# Reading a minibinder's interface with CutA

The starting design is a 74-residue helical minibinder that lays its third helix across the β-strands of its target, the divalent-cation tolerance protein CutA from Gimesia. All structures and outcomes here are computed, and none has been confirmed by experiment.

Target sequence: MSIITTGHIFLKRPYEVANATALKQVLQEQGGELHGSSDERYWELIKHQLIITIKVQPITELLDQCQTELSLLGLAPDDVPEVITVEGLMESIDLCQSITDQLASSLAGVTGGAEHCH

Starting binder: MSEEELRRRAAELFERIGALMARDDRDSRIEARILLRYRYALMEILGDVEEGYEFYQFINQIVEAREERAAAQQ

Here is the predicted structure of the unmutated complex.
């Protein structure tokens, strides 16, 4: 049984300065406390005691975890250079899903939404 | 110790670690790491190894990121 909710946004473009600015803007708009790593590939959002992590990673680091989801979405790994992973404890599922959807829209990425694992 | 008592302790540690992580300070990170290892051990005894590891990894990544930020600001 999983207590972590995870959402993925599959990007069809490399993660560049424009994408980093758009991602940061979406996260800042949530309110709360936001901390980013120096390379802007790890973010921690704290809102009302909920902690959400946002990571940007090459698809090659996540193939095993994402293989089924990519297939269901009709995406080839070669067409997805980067993946954004939005994670939190299950109590954060509504916020995680909202952030996942907003990032997908703002960055023109593809998502299956936030999910529970069992 | 009974299975019921072990589950109650694991649940208490879950809540306590969450409260510690709501604070971004050194003492909270140190205590959270200690309690995280203890909870993981309880989860192993309970046979809930996958859930125990999942929680451990999630919290530990946050602790490590906060330590990096604190070190960079010195």
């Amino acid at each position: 049984m999983s207590i972590i909710t995870t959402g993925h946004i599959f990007l069809k473009r490399p993660y560049e300065v424009a994408n980093a600015t758009a991602l940061k803007q979406v996260l800042q708009e949530q309110g709360g406390e936001l901390h980013g790593s120096s390379d802007e590939r790890y973010w921690e959002l704290i809102k009302h005691q909920l902690i959400i992590t946002i990571k940007v990673q090459p698809i090659t680091e996540l193939l095993d975890q994402c293989q089924t989801e990519l297939s269901l979405l009709g995406l080839a790994p070669d067409d997805v250079p980067e993946v954004i992973t939005v994670e939190g404890l299950m109590e954060s599922i509504d916020l995680c899903q909202s952030i996942t959807d907003q990032l997908a829209s703002s960055l023109a990425g593809v998502t299956g939404g936030a999910e529970h694992c069992h | 110790m009974s299975e019921e008592e072990l589950r109650r302790r694991a649940a208490e540690l879950f809540e306590r670690i969450g409260a510690l992580m709501a604070r971004d300070d050194r003492d909270s990170r140190i205590e959270a790491r200690i309690l995280l290892r203890y909870r993981y051990a309880l989860m192993e005894i309970l046979g809930d190894v996958e859930e125990g590891y999942e929680f451990y990894q999630f919290i530990n990544q946050i602790v490590e990121a906060r330590e990096e930020r604190a070190a960079a600001q010195q």

At one end of helix 3, binder Glu51 rests against target Ile3, while binder Glu54 hydrogen-bonds to target Ser2 and the Ile3 backbone. In the middle, binder Phe58 covers target Ile4, Thr53, Glu87, Gly88 and Leu89, and binder Phe14 and Phe55 meet target Ile3 and Leu89. Binder Gln61 hydrogen-bonds to target Thr53 and Lys55. Farther along, binder Ile62 and Ala65 touch target Thr53 and Tyr42, respectively, and binder Arg66 and Arg69 form salt bridges with target Glu44.

Each round modifies the current lead, initially this design. Residues belong to the binder unless assigned to the target.

## Round 1

For Glu54→Gln + Phe58→Ser, the predicted binding verdict is strongly unfavorable. The variant cannot be placed reliably, so only its former contacts guide us. Serine is too small and polar to replace a ring covering target Ile4 and Leu89, which plausibly matters more than neutralizing Glu54.

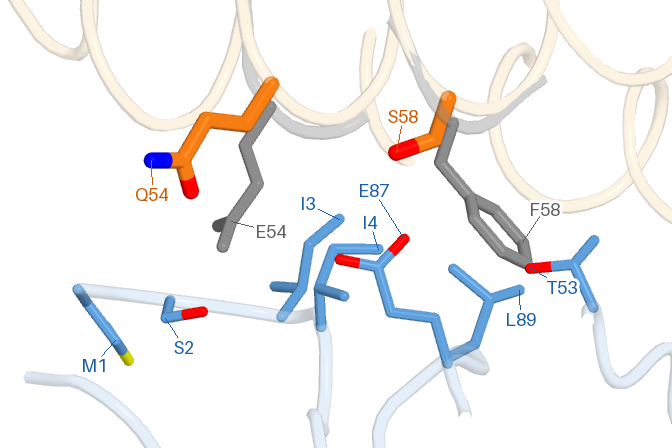
Phe58→Ser and Glu54→Gln are overlaid on the earlier pose near target Ser2, Ile4 and Leu89, with old side chains gray, new ones orange and target residues blue. Only one of the repeated predictions is pictured each time, with dashes for its possible hydrogen bonds; only those that persist from model to model count as bonds in the text.

## Round 2

After Met21→Arg + Glu54→Ser, predicted affinity is far lower, and no dependable complex emerges. Met21 only grazes target Ile51 in the lead, but arginine brings charge toward that nonpolar residue. Serine may also be too short to reproduce Glu54's hydrogen bonds.

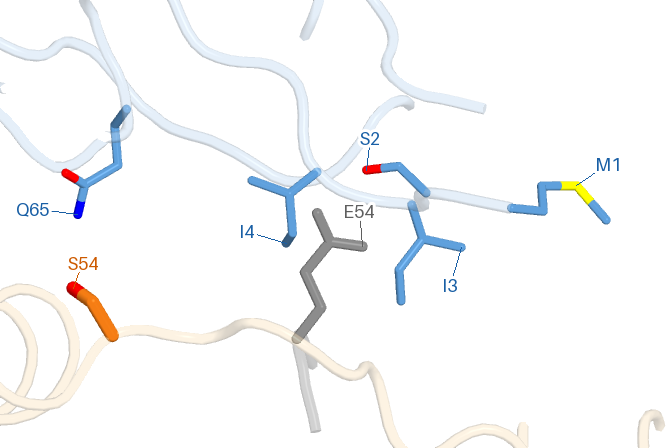
Glu54→Ser is overlaid on the earlier pose beside target Ser2, Ile3 and Ile4.

## Round 3

Glu51→Asp + Phe58→Leu + Gln61→Arg is predicted to strongly disfavor complex formation. The binding geometry becomes uncertain. Although the first two substitutions look conservative, both shrink side chains that touch the target, and the third puts a positive charge where glutamine bonds to target Lys55. Any of them could contribute.

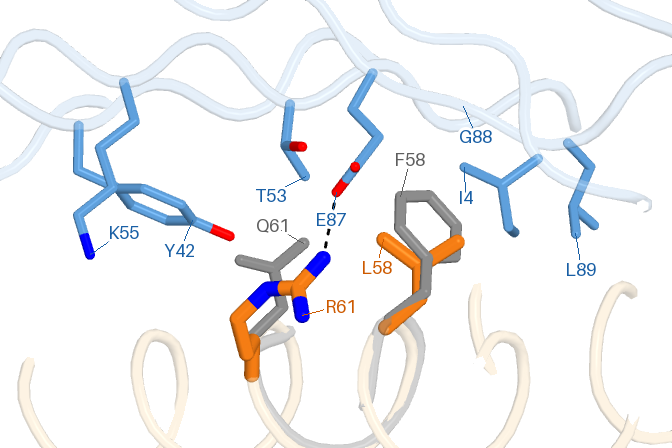
Phe58→Leu and Gln61→Arg appear with target Ile4, Thr53, Lys55 and Leu89.

## Round 4

Looking at Phe58→Val + Ala65→Arg + Arg66→Tyr, the computed verdict is strongly unfavorable, with no trustworthy placement. Valine offers less surface than phenylalanine, arginine may crowd target Tyr42 where alanine fits, and tyrosine cannot keep the salt bridge to target Glu44.

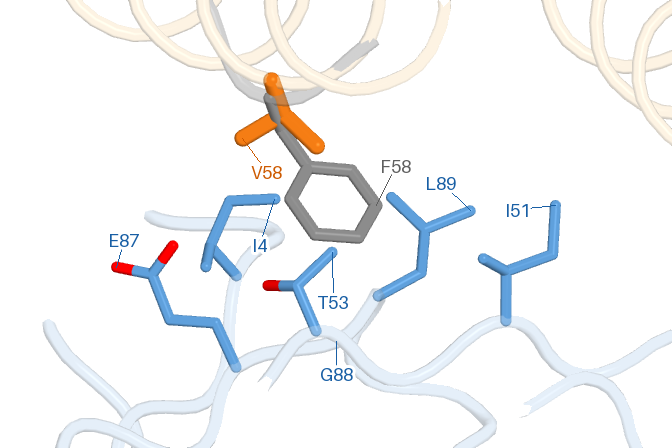
Phe58→Val is superimposed on the earlier pose among target Ile4, Thr53 and Leu89.

## Round 5

After Ile62→Glu + Arg69→Thr, expected affinity falls sharply, and the binder has no reliable position. Glutamate may be costly to bury where isoleucine touches target Thr53. Threonine, meanwhile, lacks the reach and charge with which Arg69 meets target His35 and Glu44.

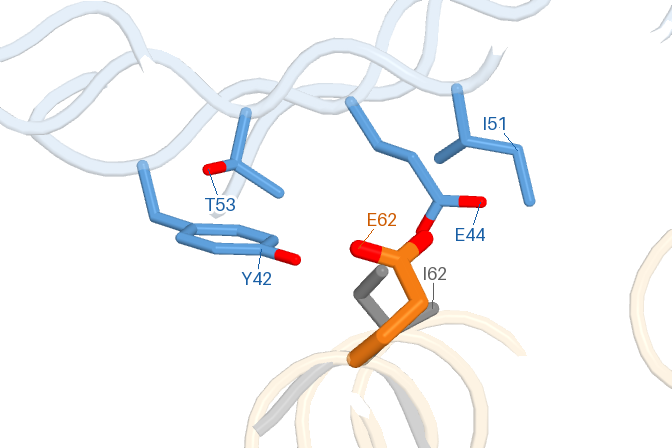
Ile62→Glu is overlaid on the earlier pose near target Tyr42, Glu44, Ile51 and Thr53.

## Round 6

Glu51→Phe + Glu54→Tyr is expected to work heavily against complex formation. No convincing arrangement is found. Two bulky rings replace acidic side chains beside the target's N-terminus, and they may fit poorly where Glu54 accepts a hydrogen bond from the target backbone.

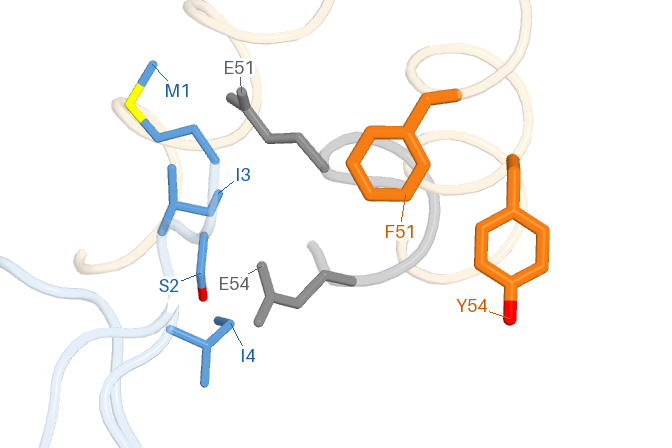
Glu54→Tyr and Glu51→Phe are laid onto the earlier pose beside target Met1 through Ile4.

## Round 7

For Glu54→Ile + Arg69→Tyr, the modelled verdict is strongly unfavorable, and the new contacts cannot be trusted. Isoleucine's side chain cannot hydrogen-bond to target Ser2, and tyrosine has no charge to pair with target Glu44, so both ends of the interface may loosen.

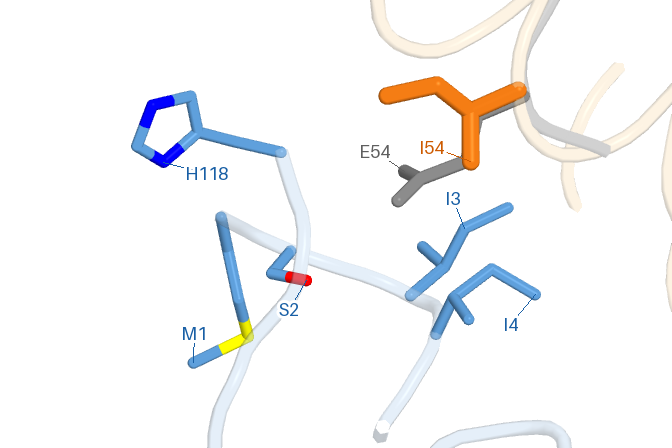
Glu54→Ile appears with target Ser2, Ile3, Ile4 and His118.

## Round 8

After Met21→Ile + Glu31→Ile + Ala70→Leu, predicted affinity is much lower. Ile31 reaches target Ile46, while Ile21 and Leu70 find no lasting partner. The binder shifts and brings Tyr38 against target Leu89, but Glu51, Glu54 and Phe58 lose interactions with target Ile3, Ser2 and Thr53, respectively. The new hydrophobic contacts on helix 2 apparently do not repay the disruption along helix 3.

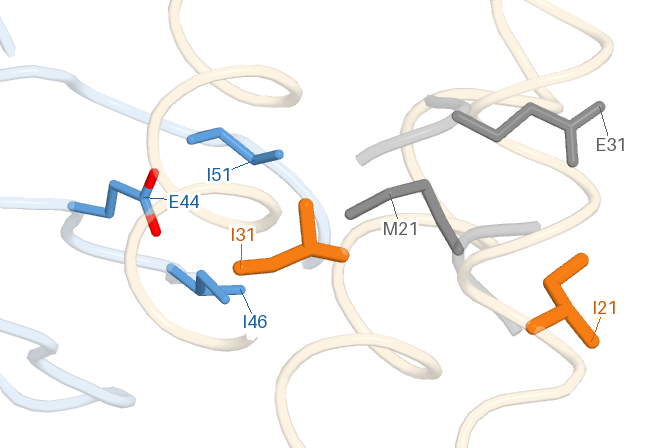
Glu31→Ile and Met21→Ile appear near target Glu44, Ile46 and Ile51, with the old binder laid onto the new pose.

## Round 9

Glu54→Met + Arg69→Asp is predicted to hinder complex formation severely, leaving the placement unresolved. Methionine is a poor substitute for a hydrogen-bonding carboxylate, and aspartate could turn the attraction to target Glu44 into repulsion.

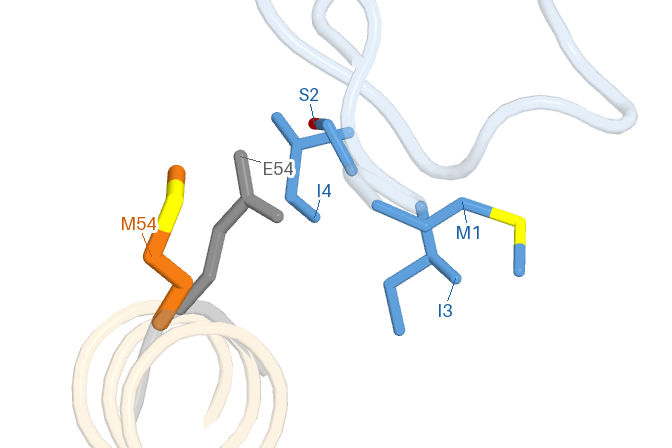
Glu54→Met is superimposed on the earlier pose beside target Met1 through Ile4.

## Round 10

Looking at Ile30→Thr + Glu54→Arg, the predicted verdict is favorable, and both substitutions enter the current lead. Arg54 stays against target Ile4 while gaining a hydrogen bond to target Thr6 and a salt bridge to target Glu87. Glu51 now touches target Ser2 and takes over the bond to the target's Ile3 backbone.

Unlike the earlier replacements at position 54, arginine combines long reach, hydrogen-bond donors and positive charge, which may explain its new partners. Position 30 makes no steady contact in either form, though an indirect contribution remains possible.

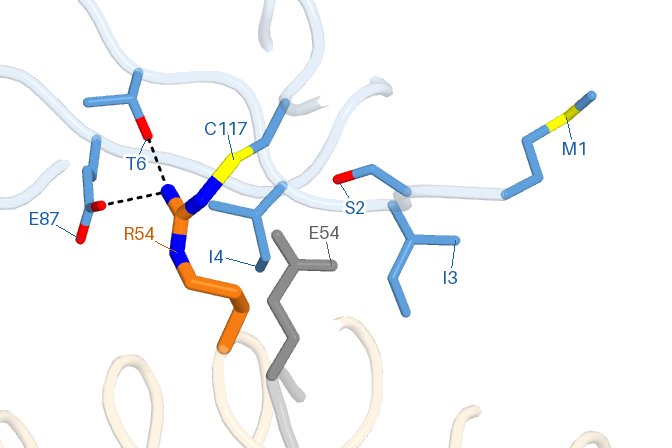
Glu54→Arg appears with target Ser2, Ile3, Ile4, Thr6 and Glu87.

## Round 11

After Glu50→His + Arg54→Gln, computed affinity is lower. Gln54 bonds to target Ser2 but gives up arginine's contacts with target Ile4, Thr6 and Glu87, and Glu51 loses its hold on the target's N-terminus. Position 50 stays out of contact, and a new touch between Ala22 and target Gln49 seems insufficient compensation. This supports a role for Arg54 in the preceding gain.

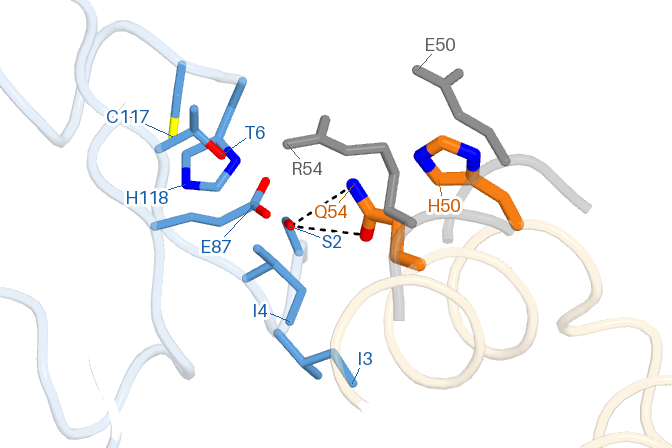
Arg54→Gln and Glu50→His are shown with target Ser2, Ile4, Thr6 and Glu87.

## Round 12

Phe58→Leu + Arg69→Glu is expected to strongly disfavor complex formation, and it yields no credible docking. Leucine preserves hydrophobicity but lacks the ring's broad face, while glutamate would confront target Glu44 with a like charge. Their effects cannot be separated here.

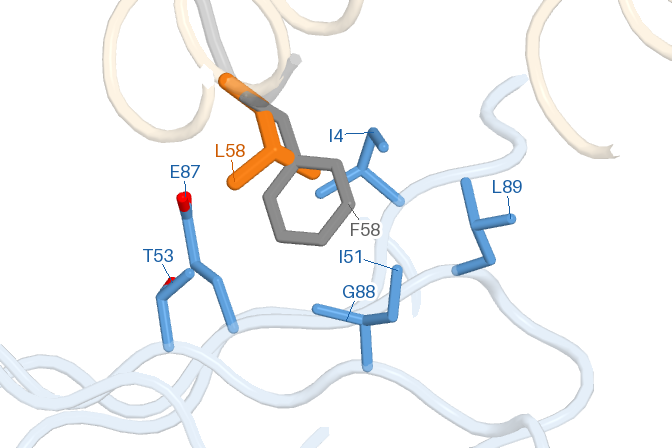
Phe58→Leu is overlaid on the earlier pose among target Ile4, Thr53, Gly88 and Leu89.

## Round 13

For Glu50→Asp + Phe58→Ile, the computed verdict is strongly unfavorable, again without a reliable pose. Because Glu50 has no steady target partner and aspartate keeps its charge, suspicion falls mainly on position 58. A branched side chain probably cannot lie across target Gly88 and its neighbors as a flat ring does.

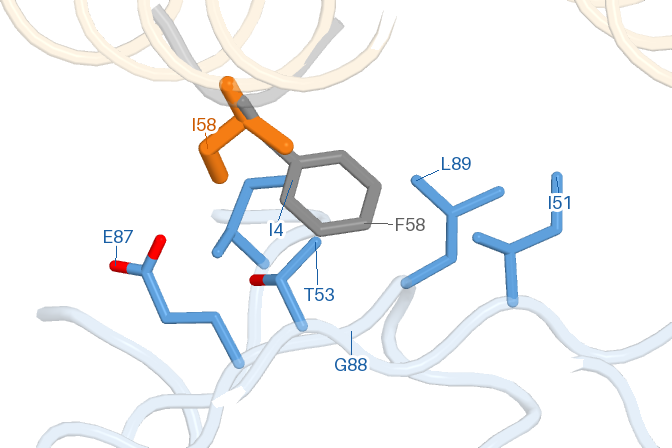
Phe58→Ile is laid onto the earlier pose near target Ile4, Thr53, Gly88 and Leu89.

## Round 14

After Arg54→Glu + Phe58→Trp + Gln61→Arg, modelled affinity is lower. Trp58 keeps all of phenylalanine's partners, suggesting that the site accommodates another aromatic ring. Glu54 returns to target Ser2 and Ile3 as Glu51 lets go of them, and Arg61 trades hydrogen bonds with target Thr53 and Lys55 for a salt bridge to target Glu87. Ala22 gains target Gln49, while Phe14 loses target Ile3. The rearranged polar contacts may explain the decline, although tryptophan's bulk could also contribute.

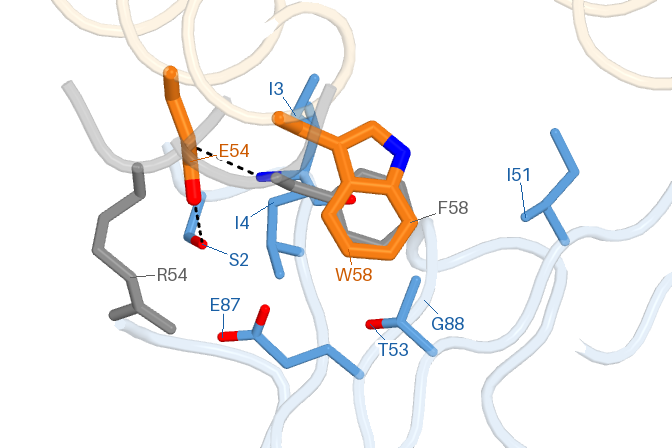
Phe58→Trp and Arg54→Glu appear with target Ser2, Ile4, Thr53 and Glu87.

## Round 15

Glu51→Gln + Ala65→Glu + Arg69→Gly is predicted to impair complex formation greatly, and the binder's position becomes uncertain. Glutamine may accept the hydrogen bond from target Ile3 less strongly, and Glu65 adds bulk and charge beside target Tyr42. Glycine removes a salt bridge and tends to destabilize helices.

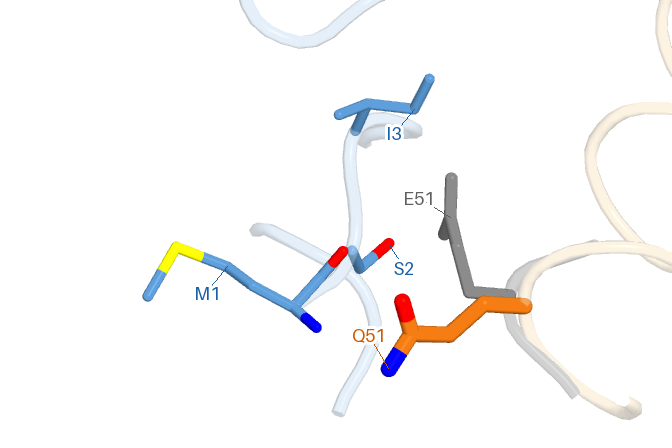
Glu51→Gln is overlaid on the earlier pose beside target Met1, Ser2 and Ile3.

## Round 16

Looking at Arg39→Leu + Glu51→Leu + Phe58→Leu, the predicted verdict is strongly unfavorable. Position 39 loses its faint contact with target Ile3, and Leu51 merely brushes the target's termini, with no backbone hydrogen bond. Leu58 retains only target Ile4 and Leu89. The binder also shifts, separating Phe14 from target Leu89 and breaking Gln61's bond to target Thr53. Hydrophobicity alone seems unable to replace shape and polar pairing.

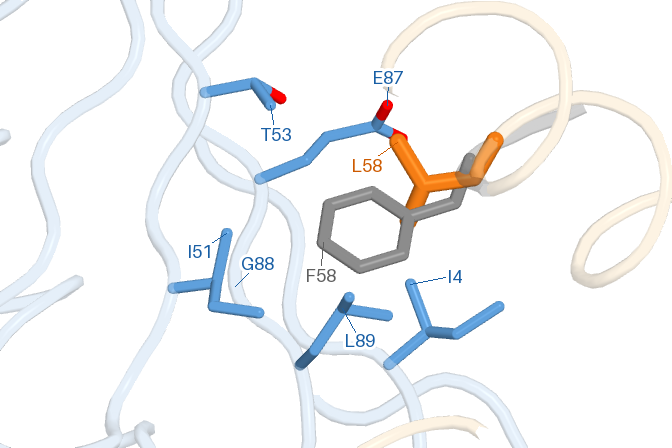
Phe58→Leu is shown among target Ile4, Thr53, Glu87 and Leu89.

## Round 17

After Glu50→Arg + Glu51→Phe, expected affinity is far lower. Arg50 finds no steady partner, and Phe51 leans on target His118 in place of glutamate's contacts with target Ser2 and Ile3. Gln61 also loses its bond to target Lys55. The likeliest reading is that position 51 needs to accept a backbone hydrogen bond, which phenylalanine's ring cannot do in the same way.

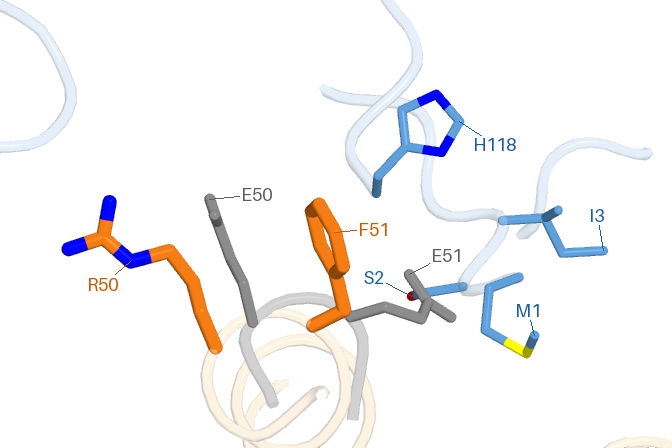
Glu51→Phe and Glu50→Arg appear with target Met1, Ser2, Ile3 and His118.

## Round 18

Asp27→Ser + Arg33→Ala + Met43→Glu is predicted to favor complex formation, and all three substitutions join the current lead. Position 27 lies in a loop and the others in helix 2, and none contacts the target steadily before or after.

Elsewhere, Ile34 gains target Gln49, and Glu31 meets target Ile46 while approaching the like charge of target Glu44. Phe14 leaves target Ile3 and Leu89, and Arg54 loses its salt bridge. The substitutions may alter how helix 2 settles, but these mixed contacts do not clearly explain the gain.

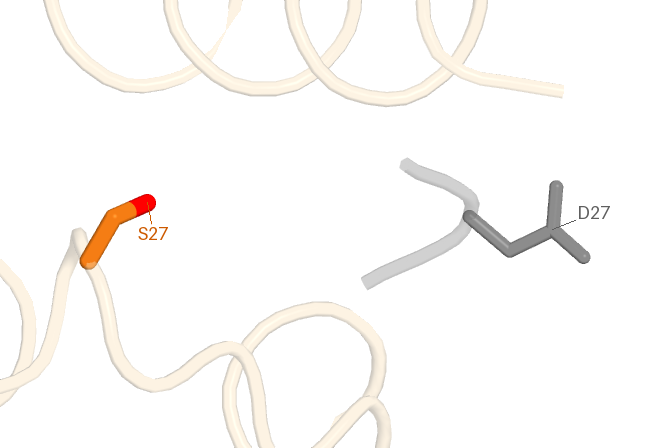
Asp27→Ser is shown with the old binder laid onto the new pose and no target residue near enough to draw.

## Round 19

For Ser2→Thr + Glu64→Ser + Arg66→Gln, the computed verdict is unfavorable. None of these binder positions holds the target steadily before or after, including Arg66, whose original salt bridge is already absent. The pose moves and Gln61 loses its packing against target Thr53, suggesting an indirect effect whose source is unclear.

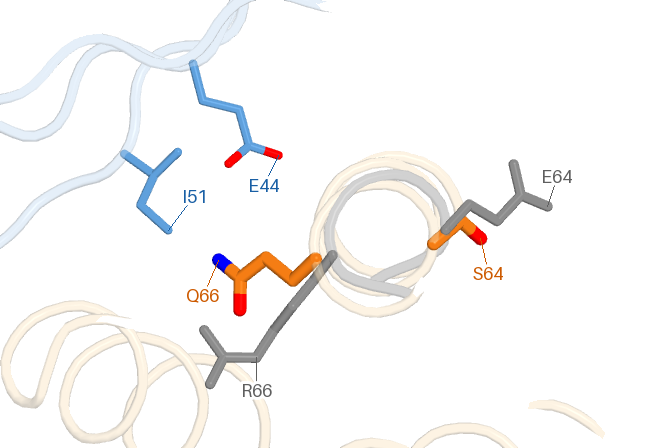
Arg66→Gln and Glu64→Ser appear with target Glu44 and Ile51.

## What this target wants from a binder

The best design is the round 18 lead, carrying Asp27→Ser + Ile30→Thr + Arg33→Ala + Met43→Glu + Glu54→Arg. Its interface is confidently modelled, and its predicted binding is far better than that of the start.

Final binder: MSEEELRRRAAELFERIGALMARDDRSSRTEAAILLRYRYALEEILGDVEEGYRFYQFINQIVEAREERAAAQQ

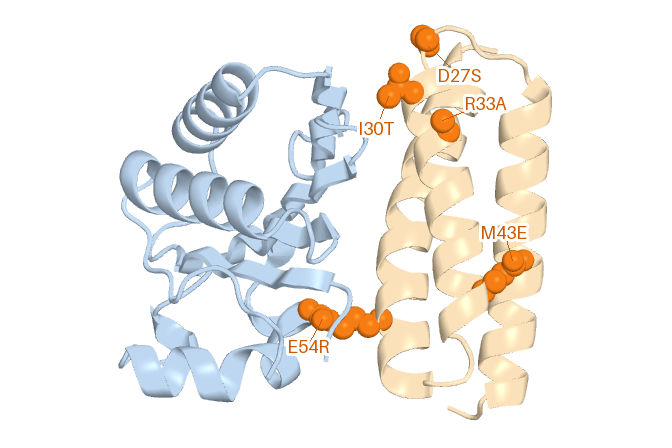
The final complex shows the target in pale blue and the binder in pale orange, with side chains that differ from the start as orange spheres.

The predictions favor a broad aromatic side chain at position 58, over target Ile4, Thr53, Glu87 and Gly88, flanked by nonpolar Phe55 and Ile62. Phenylalanine is the best-supported choice. Every variant with a nonaromatic residue there fares far worse, although each also carries other substitutions.

Around that center, they favor specific polar partners: Glu51 for target Ser2 and the Ile3 backbone, Gln61 for target Thr53, and Arg69 for target Glu44. Arg54 ends up hydrogen-bonding to target Ser2, Thr6 and the Ile4 backbone, so its reach and donors may matter more than its earlier salt bridge. Small Ala65 appears to suit target Tyr42.

Helix 2 widens the final interface. Arg37 and Tyr38 bond to the target backbone at Gln49 and Ile51, respectively, while Ile34 and Ile45 add nonpolar packing, though no round tests these positions.

Overall, the predictions argue against shrinking the central ring, trading the polar side chains at 51 and 54 for hydrophobic ones, placing charges at 62 or 65, or removing the positive charge at 69. They favor an aromatic center held between well-matched polar contacts at both ends of helix 3.